Mutating a minibinder against an IS3 family transposase

The target is an IS3 family transposase from Actinomycetota, possibly a single domain of it.

Target sequence: MDAQPRHRRRSQAGQGAHHAPRRGVPTVAGSRRSAFRSRAPDVVWCGDITYVATGEGWLYVASVLDLGPRRLLGYSMAEHMRTSLVTDALEMAAAARGGETAGVIFHGDRGSQYMSGDYRQLIVDLDMVQSVGRTGVCWDNAVAESFWSSLKREVVHRYRFATRADARRAIFAWINRYNHRRLHSSLGFLPPVAWEQRYRQSQADPAA

Starting binder: MDEVVLETEHAKVIQTSKNRFTIIVRTKDPEVTAEDLTKTQLRFTLKDLGELSEEQLEEFMKSLQ

Predicted starting complex, target first:
Amino acid sequence: MDAQPRHRRRSQAGQGAHHAPRRGVPTVAGSRRSAFRSRAPDVVWCGDITYVATGEGWLYVASVLDLGPRRLLGYSMAEHMRTSLVTDALEMAAAARGGETAGVIFHGDRGSQYMSGDYRQLIVDLDMVQSVGRTGVCWDNAVAESFWSSLKREVVHRYRFATRADARRAIFAWINRYNHRRLHSSLGFLPPVAWEQRYRQSQADPAA
Amino acid sequence: MDEVVLETEHAKVIQTSKNRFTIIVRTKDPEVTAEDLTKTQLRFTLKDLGELSEEQLEEFMKSLQ
């Protein structure tokens, strides 16, 4: 995987006097000592495309992962890698947030789809900030890598799909289980959706 | 009141309120349920499952109130 998006960081030399990462360390509400790794929902979303072999040919899966709750917010599956593959995934993610996406940083650094005019226009329409292939999300590359590695290991490489339809249903099932049942030690042994629900309740009922 | 609004070979969609849906997907084993989807989330989910043509999906989405 030489095309790891998070390693294509080419910081501008003209920023040379300052050495601090540009992708700041946001304060994570509800998680005091994890501020360095943002735990808040809707700070950074990461996207990538996964290729799935089937007996009928390739199925392409674009995914949008919210790094704070480790939740997959949106996905899209298609027999092509046109820009609509990635714009559909982002629109689904935005729908999961009721359209409240202002200020969210999107990092997607694979292929021309994320650099297309249509994708950039969608980022603007959603009032998001695109991380454009140069500066990675340095505080949480391991979270994104772990997610995509798990998807590949547990579905893509585990099964031989006769048809794209079989693959689509298997991926749907895996994503649902990942969001609702998969426990993460970093989330206090909660699955992403449950952790996110607790986080939002703590914001509505401030203790400090 | 829950109402079945779509049934295909591999999916069943239940409308649980004006803008809330449950989809039940028949996978190998077990059956998988996604609850509390909005109309927009349902559209993308059905599109990704790929059972309906784009025209069938649009007709179905228009039929929902």

However plausible they look, all structures and binding effects here are computed, not measured.

The first candidate makes V32A and K47N in the binder. Val32, on a strand, packs against the target's Phe172, Ala173 and Asn176, while helical Lys47 forms a salt bridge with its Asp88. The calculation strongly disfavors the pair and finds no reliable bound arrangement. Lost packing or lost charge pairing could be responsible.

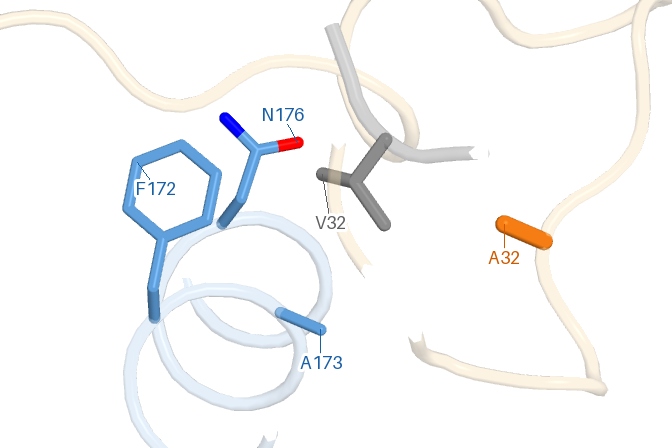
V32A, overlaid on the earlier pose near target Phe172, Ala173 and Asn176, with the old side chain gray, the new orange and target residues blue. Dashes in these pictures mark polar contacts in a single prediction; some don't hold up in repeat predictions, and the text doesn't count them.

Next come H10Y and D48N. The binder's loop residue His10 rests on target Arg169. Its helical Asp48 packs against the target's Tyr75–Met77 strand, hydrogen-bonding to the Met77 backbone and, through its own backbone, to Arg168. This candidate is favored and becomes the incumbent. Tyr10 and Asn48 keep those contacts, and Asn48 adds a hydrogen bond to the backbone of target Tyr75. An amide can donate as well as accept, which may suit a strand edge, though neither mutation is isolated.

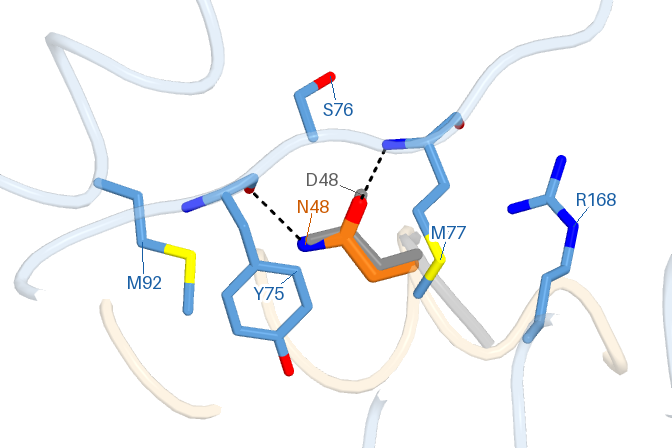
D48N beside target Tyr75, Ser76, Met77, Met92 and Arg168.

D29E alters a binder loop residue with no lasting contact, and F44Y a ring lying against Asp88, Glu91 and Met92 on a target helix. The calculation disfavors them. Glu29 stays free and Tyr44 adds a hydrogen bond to target Glu91, but binder Leu49 loses target Arg169. Accommodating the hydroxyl may shift the binder's helix.

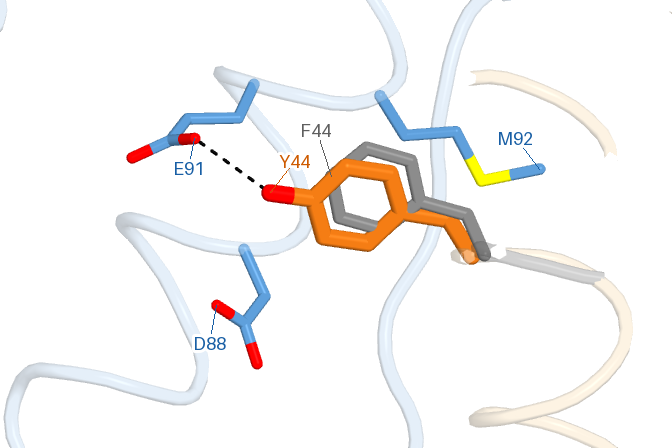
F44Y against target Asp88, Glu91 and Met92.

Q41M and G50Y replace a helical glutamine lying on target Ala95 and a loop glycine grazing target Arg168. The candidate is heavily disfavored, with no dependable pose. Crowding by a large ring in place of glycine is conceivable, but there are no contacts to confirm it.

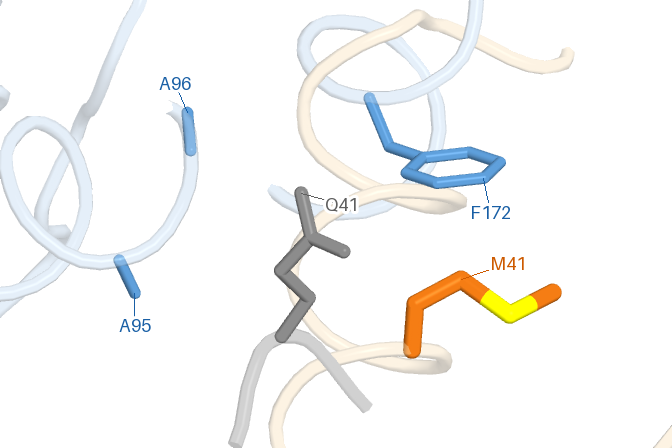
Q41M, overlaid on the earlier pose, with target Ala95, Ala96 and Phe172.

In I23Y and T40I, the outgoing strand isoleucine skims target Phe172 and the helical threonine sits on target Ala95. This pair is disfavored. Ile40 keeps Ala95, but Tyr23 makes no stable contact, and binder Thr27 loses target Arg169. The bulkier ring may disturb the binder's sheet.

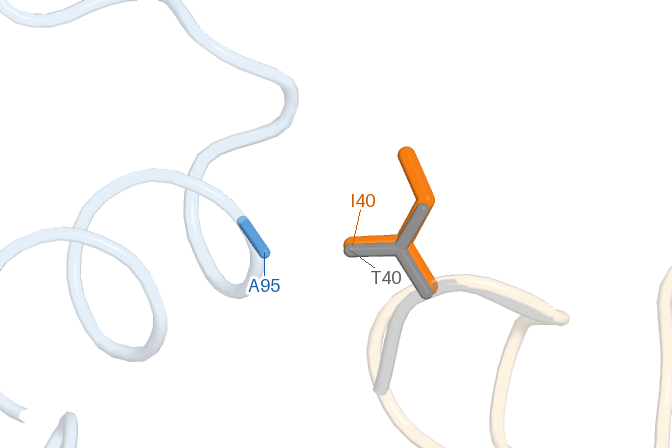
T40I next to target Ala95.

T27I changes the loop residue packed on target Arg169, and A34E a strand residue packed on target Phe172. The calculation comes out strongly against them. Ile27 additionally reaches target Ala173, and Glu34 keeps Phe172 while hydrogen-bonding to target Asn176. Binder Lys47 gains a backbone hydrogen bond to target Arg168, while Leu49 loses target Arg169. A carboxylate beside a hydrophobic ring may cost more to desolvate than the new bonds repay.

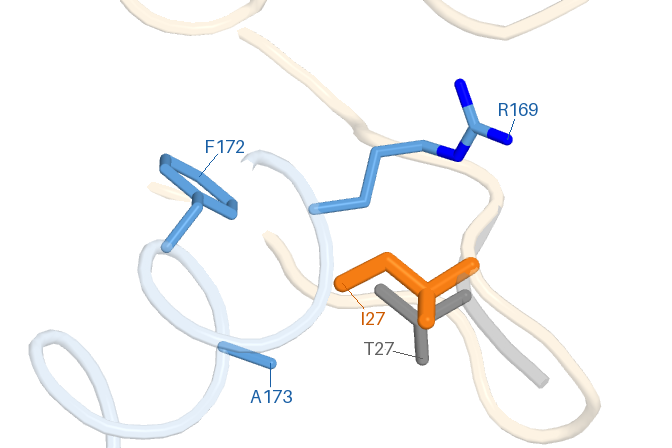
T27I with target Arg169, Phe172 and Ala173.

The next candidate combines P30G, at a loop position without persistent target contact, and Q41E, at the glutamine on target Ala95. Favored by the calculation, it takes over as incumbent. Gly30 remains unengaged and Glu41 still lies on Ala95, so the contacts do not explain the gain. A more flexible loop is one possibility.

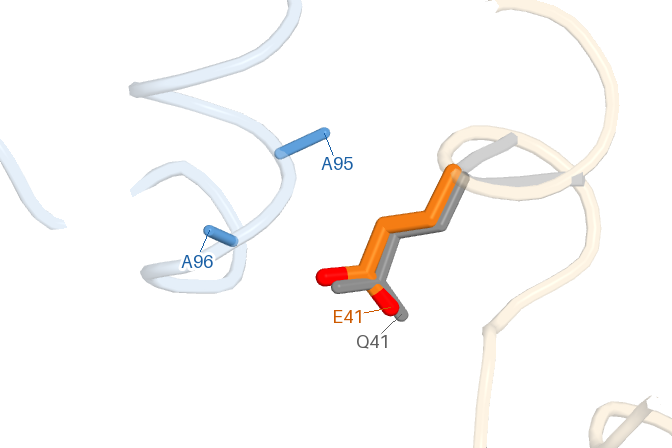
Q41E near target Ala95 and Ala96.

R26Y and G50A act on a strand arginine that brushes target Arg169 and the glycine at the edge of target Arg168. The calculation is indifferent, and the incumbent stays. Tyr26 remains marginal, while Ala50 packs on Arg168. There seems to be room for a methyl group here, whatever the difficulty with tyrosine.

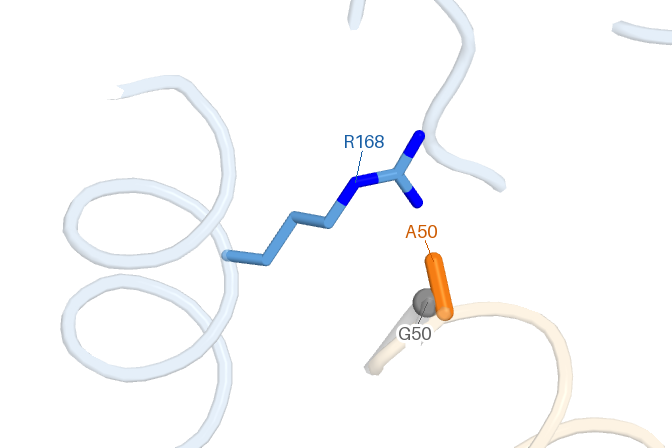
G50A beside target Arg168.

Y10H and E41Q restore the starting residues at positions touching target Arg169 and Ala95, respectively. The result is about level with the incumbent. His10 holds Arg169, and Gln41 only skims the target's Ala95 and Ala96. This hints that D48N and P30G matter more to the earlier gains, although the two reversions could offset each other.

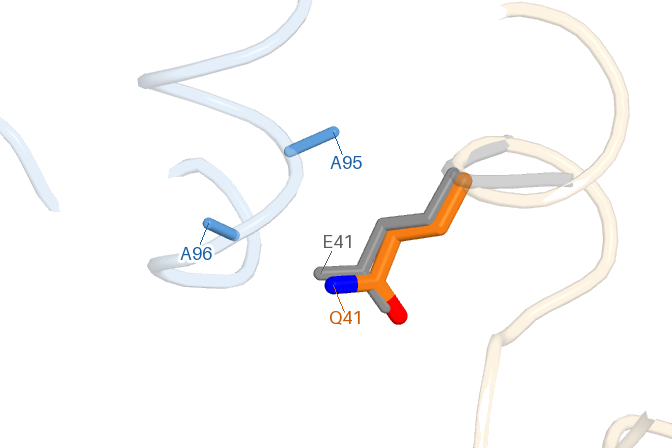
E41Q with target Ala95 and Ala96.

Y10N removes the ring on target Arg169, and N48R the amide bonded to the backbone of target Tyr75 and Met77. The calculation disfavors this candidate. Asn10 still touches Arg169. Arg48 retains the Tyr75 and Arg168 bonds and reaches the backbone of target Asp88, but abandons Met77. Binder Phe44 replaces Thr40 on target Ala95, and binder Glu51 forms a salt bridge with Arg169. Arginine is probably too long to fit the strand as asparagine does, though the lost ring may also count.

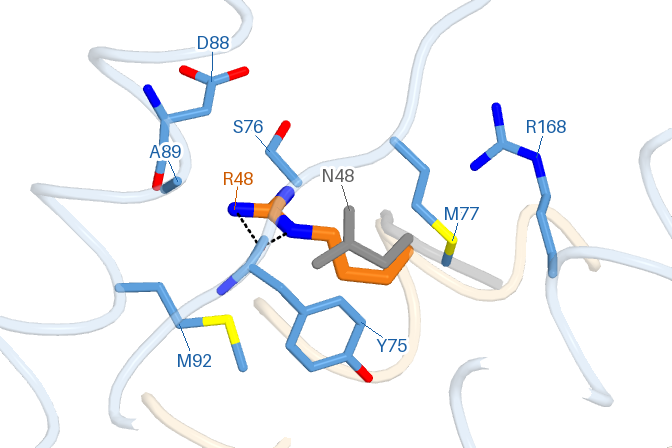
N48R among target Tyr75, Ser76, Met77, Asp88, Ala89, Met92 and Arg168.

With D29V and V32I, the residues replaced are an aspartate now grazing target Tyr159 and the valine on target Phe172, Ala173 and Asn176. The pair is neither favored nor disfavored. Val29 lightly touches the target's Ala173 and Arg177, and Ile32 keeps valine's partners, suggesting space for an extra carbon but little reward.

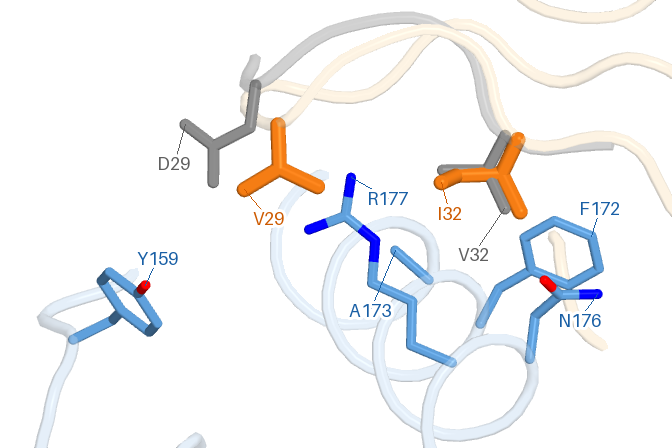
V32I and D29V with target Tyr159, Phe172, Ala173, Asn176 and Arg177.

I23F and L49F put rings in place of the isoleucine skimming target Phe172 and the helical leucine packed on target Arg169 and Phe172. The calculation prefers the incumbent. Phe23 now packs on Phe172, but Phe49 loses it. Binder Thr27 also leaves Arg169, while Phe44 gains target Ala95. Both aromatic substitutions at position 23 coincide with that Thr27 loss, suggesting that bulk there displaces the loop.

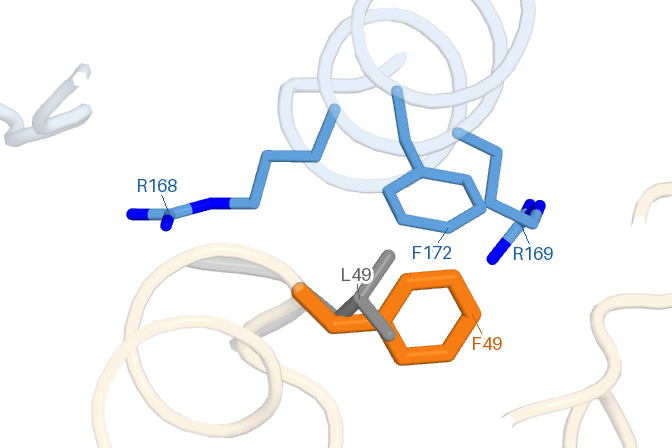
L49F beside target Arg168, Arg169 and Phe172.

Y10F takes the hydroxyl off the ring on target Arg169, while A11S changes a strand residue with no regular target contact. The calculation sees no real difference. Phe10 keeps Arg169 and Ser11 stays out of the interface, so the tyrosine hydroxyl appears dispensable.

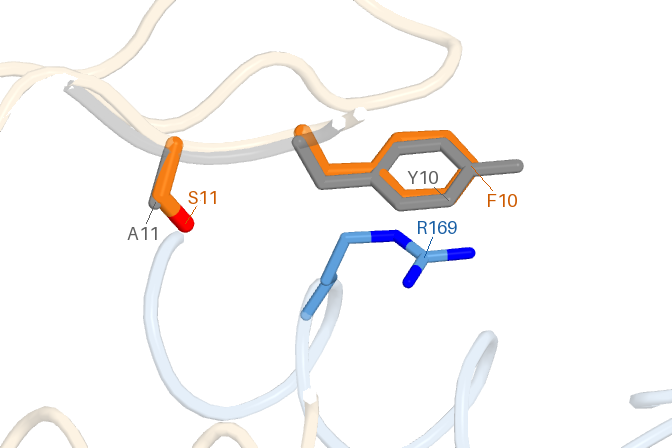
Y10F and A11S with target Arg169.

V32A and E41A trim the side chains on the target's Phe172, Ala173 and Asn176 patch and on its Ala95. The candidate comes out roughly even. Ala32 loses only Asn176, while both Ala41 and binder Thr40 let go of Ala95. Since V32A is tolerated here, K47N becomes the likelier cause of the first candidate's collapse, although the backgrounds differ.

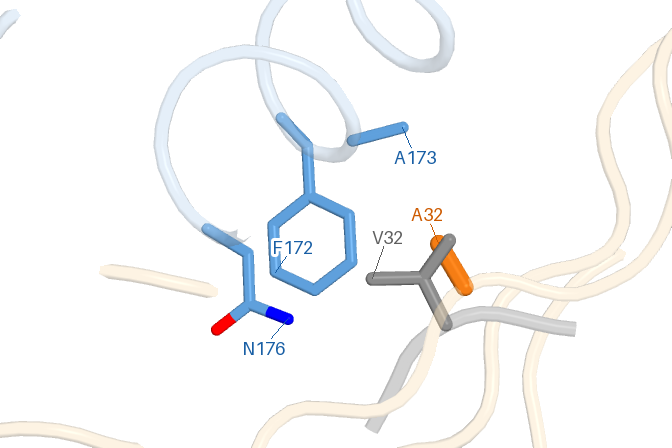
V32A against target Phe172, Ala173 and Asn176.

V25I enlarges a strand valine packed on target Arg169 and Phe172, and V32E puts a charge on the Phe172, Ala173 and Asn176 patch. Again the calculation has no clear preference. Both keep their packing, and Glu32 adds a hydrogen bond to target Asn176 and salt bridges to its Arg177 and Arg181, while binder Thr40 loses target Ala95. Exposed charge pairs may barely repay the water they displace.

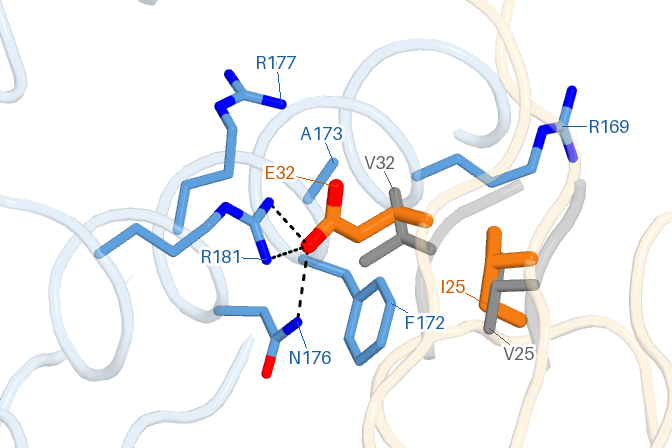
V32E and V25I with target Arg169, Phe172, Ala173, Asn176, Arg177 and Arg181.

R26K and D29L replace residues in glancing contact with target Arg169 and Tyr159, respectively. The outcome is essentially a tie. Lys26 stays peripheral and Leu29 packs on Tyr159, a contact that seems to add little.

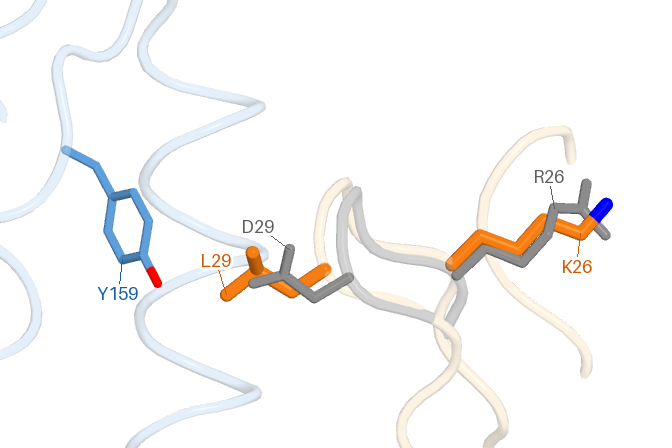
D29L and R26K with target Tyr159.

The best design overall is the incumbent carrying H10Y, P30G, Q41E and D48N. It is favored over the start, and its interface is predicted with confidence.

Final binder: MDEVVLETEYAKVIQTSKNRFTIIVRTKDGEVTAEDLTKTELRFTLKNLGELSEEQLEEFMKSLQ

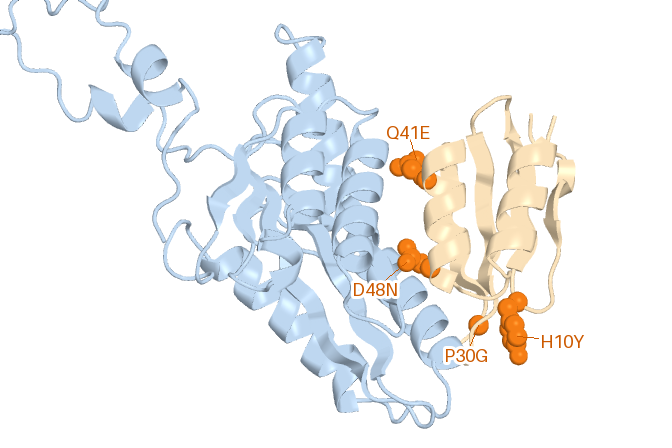
The final complex, with the target pale blue, the binder pale orange and the mutated side chains as orange spheres.

The predictions favor compact side chains around the target's Phe172, supplied by binder Val25, Val32, Ala34, Thr45 and Leu49. The target's neighboring Arg169 is covered by Val25, Thr27, Leu49 and a ring at binder position 10, where tyrosine, phenylalanine and histidine all serve. Along the binder's helix, they favor asparagine at 48 for the backbone of target Tyr75 and Met77, phenylalanine at 44 against target Glu91 and Met92, and probably lysine at 47 for target Asp88. Binder Lys28 also pairs with target Asp166, and the Thr33 backbone bonds to target Asn176, though neither position is varied.

Binder positions 26, 29 and 32 appear permissive, and contact with target Ala95 looks expendable. With the caveat that every mutation comes paired, the predictions argue against large rings at binder positions 23, 49 and 50, tyrosine at 44, arginine at 48, and T27I with A34E. They reward preserving the close fit around the target's Arg169, Phe172 and strand edge more than adding contacts at the rim.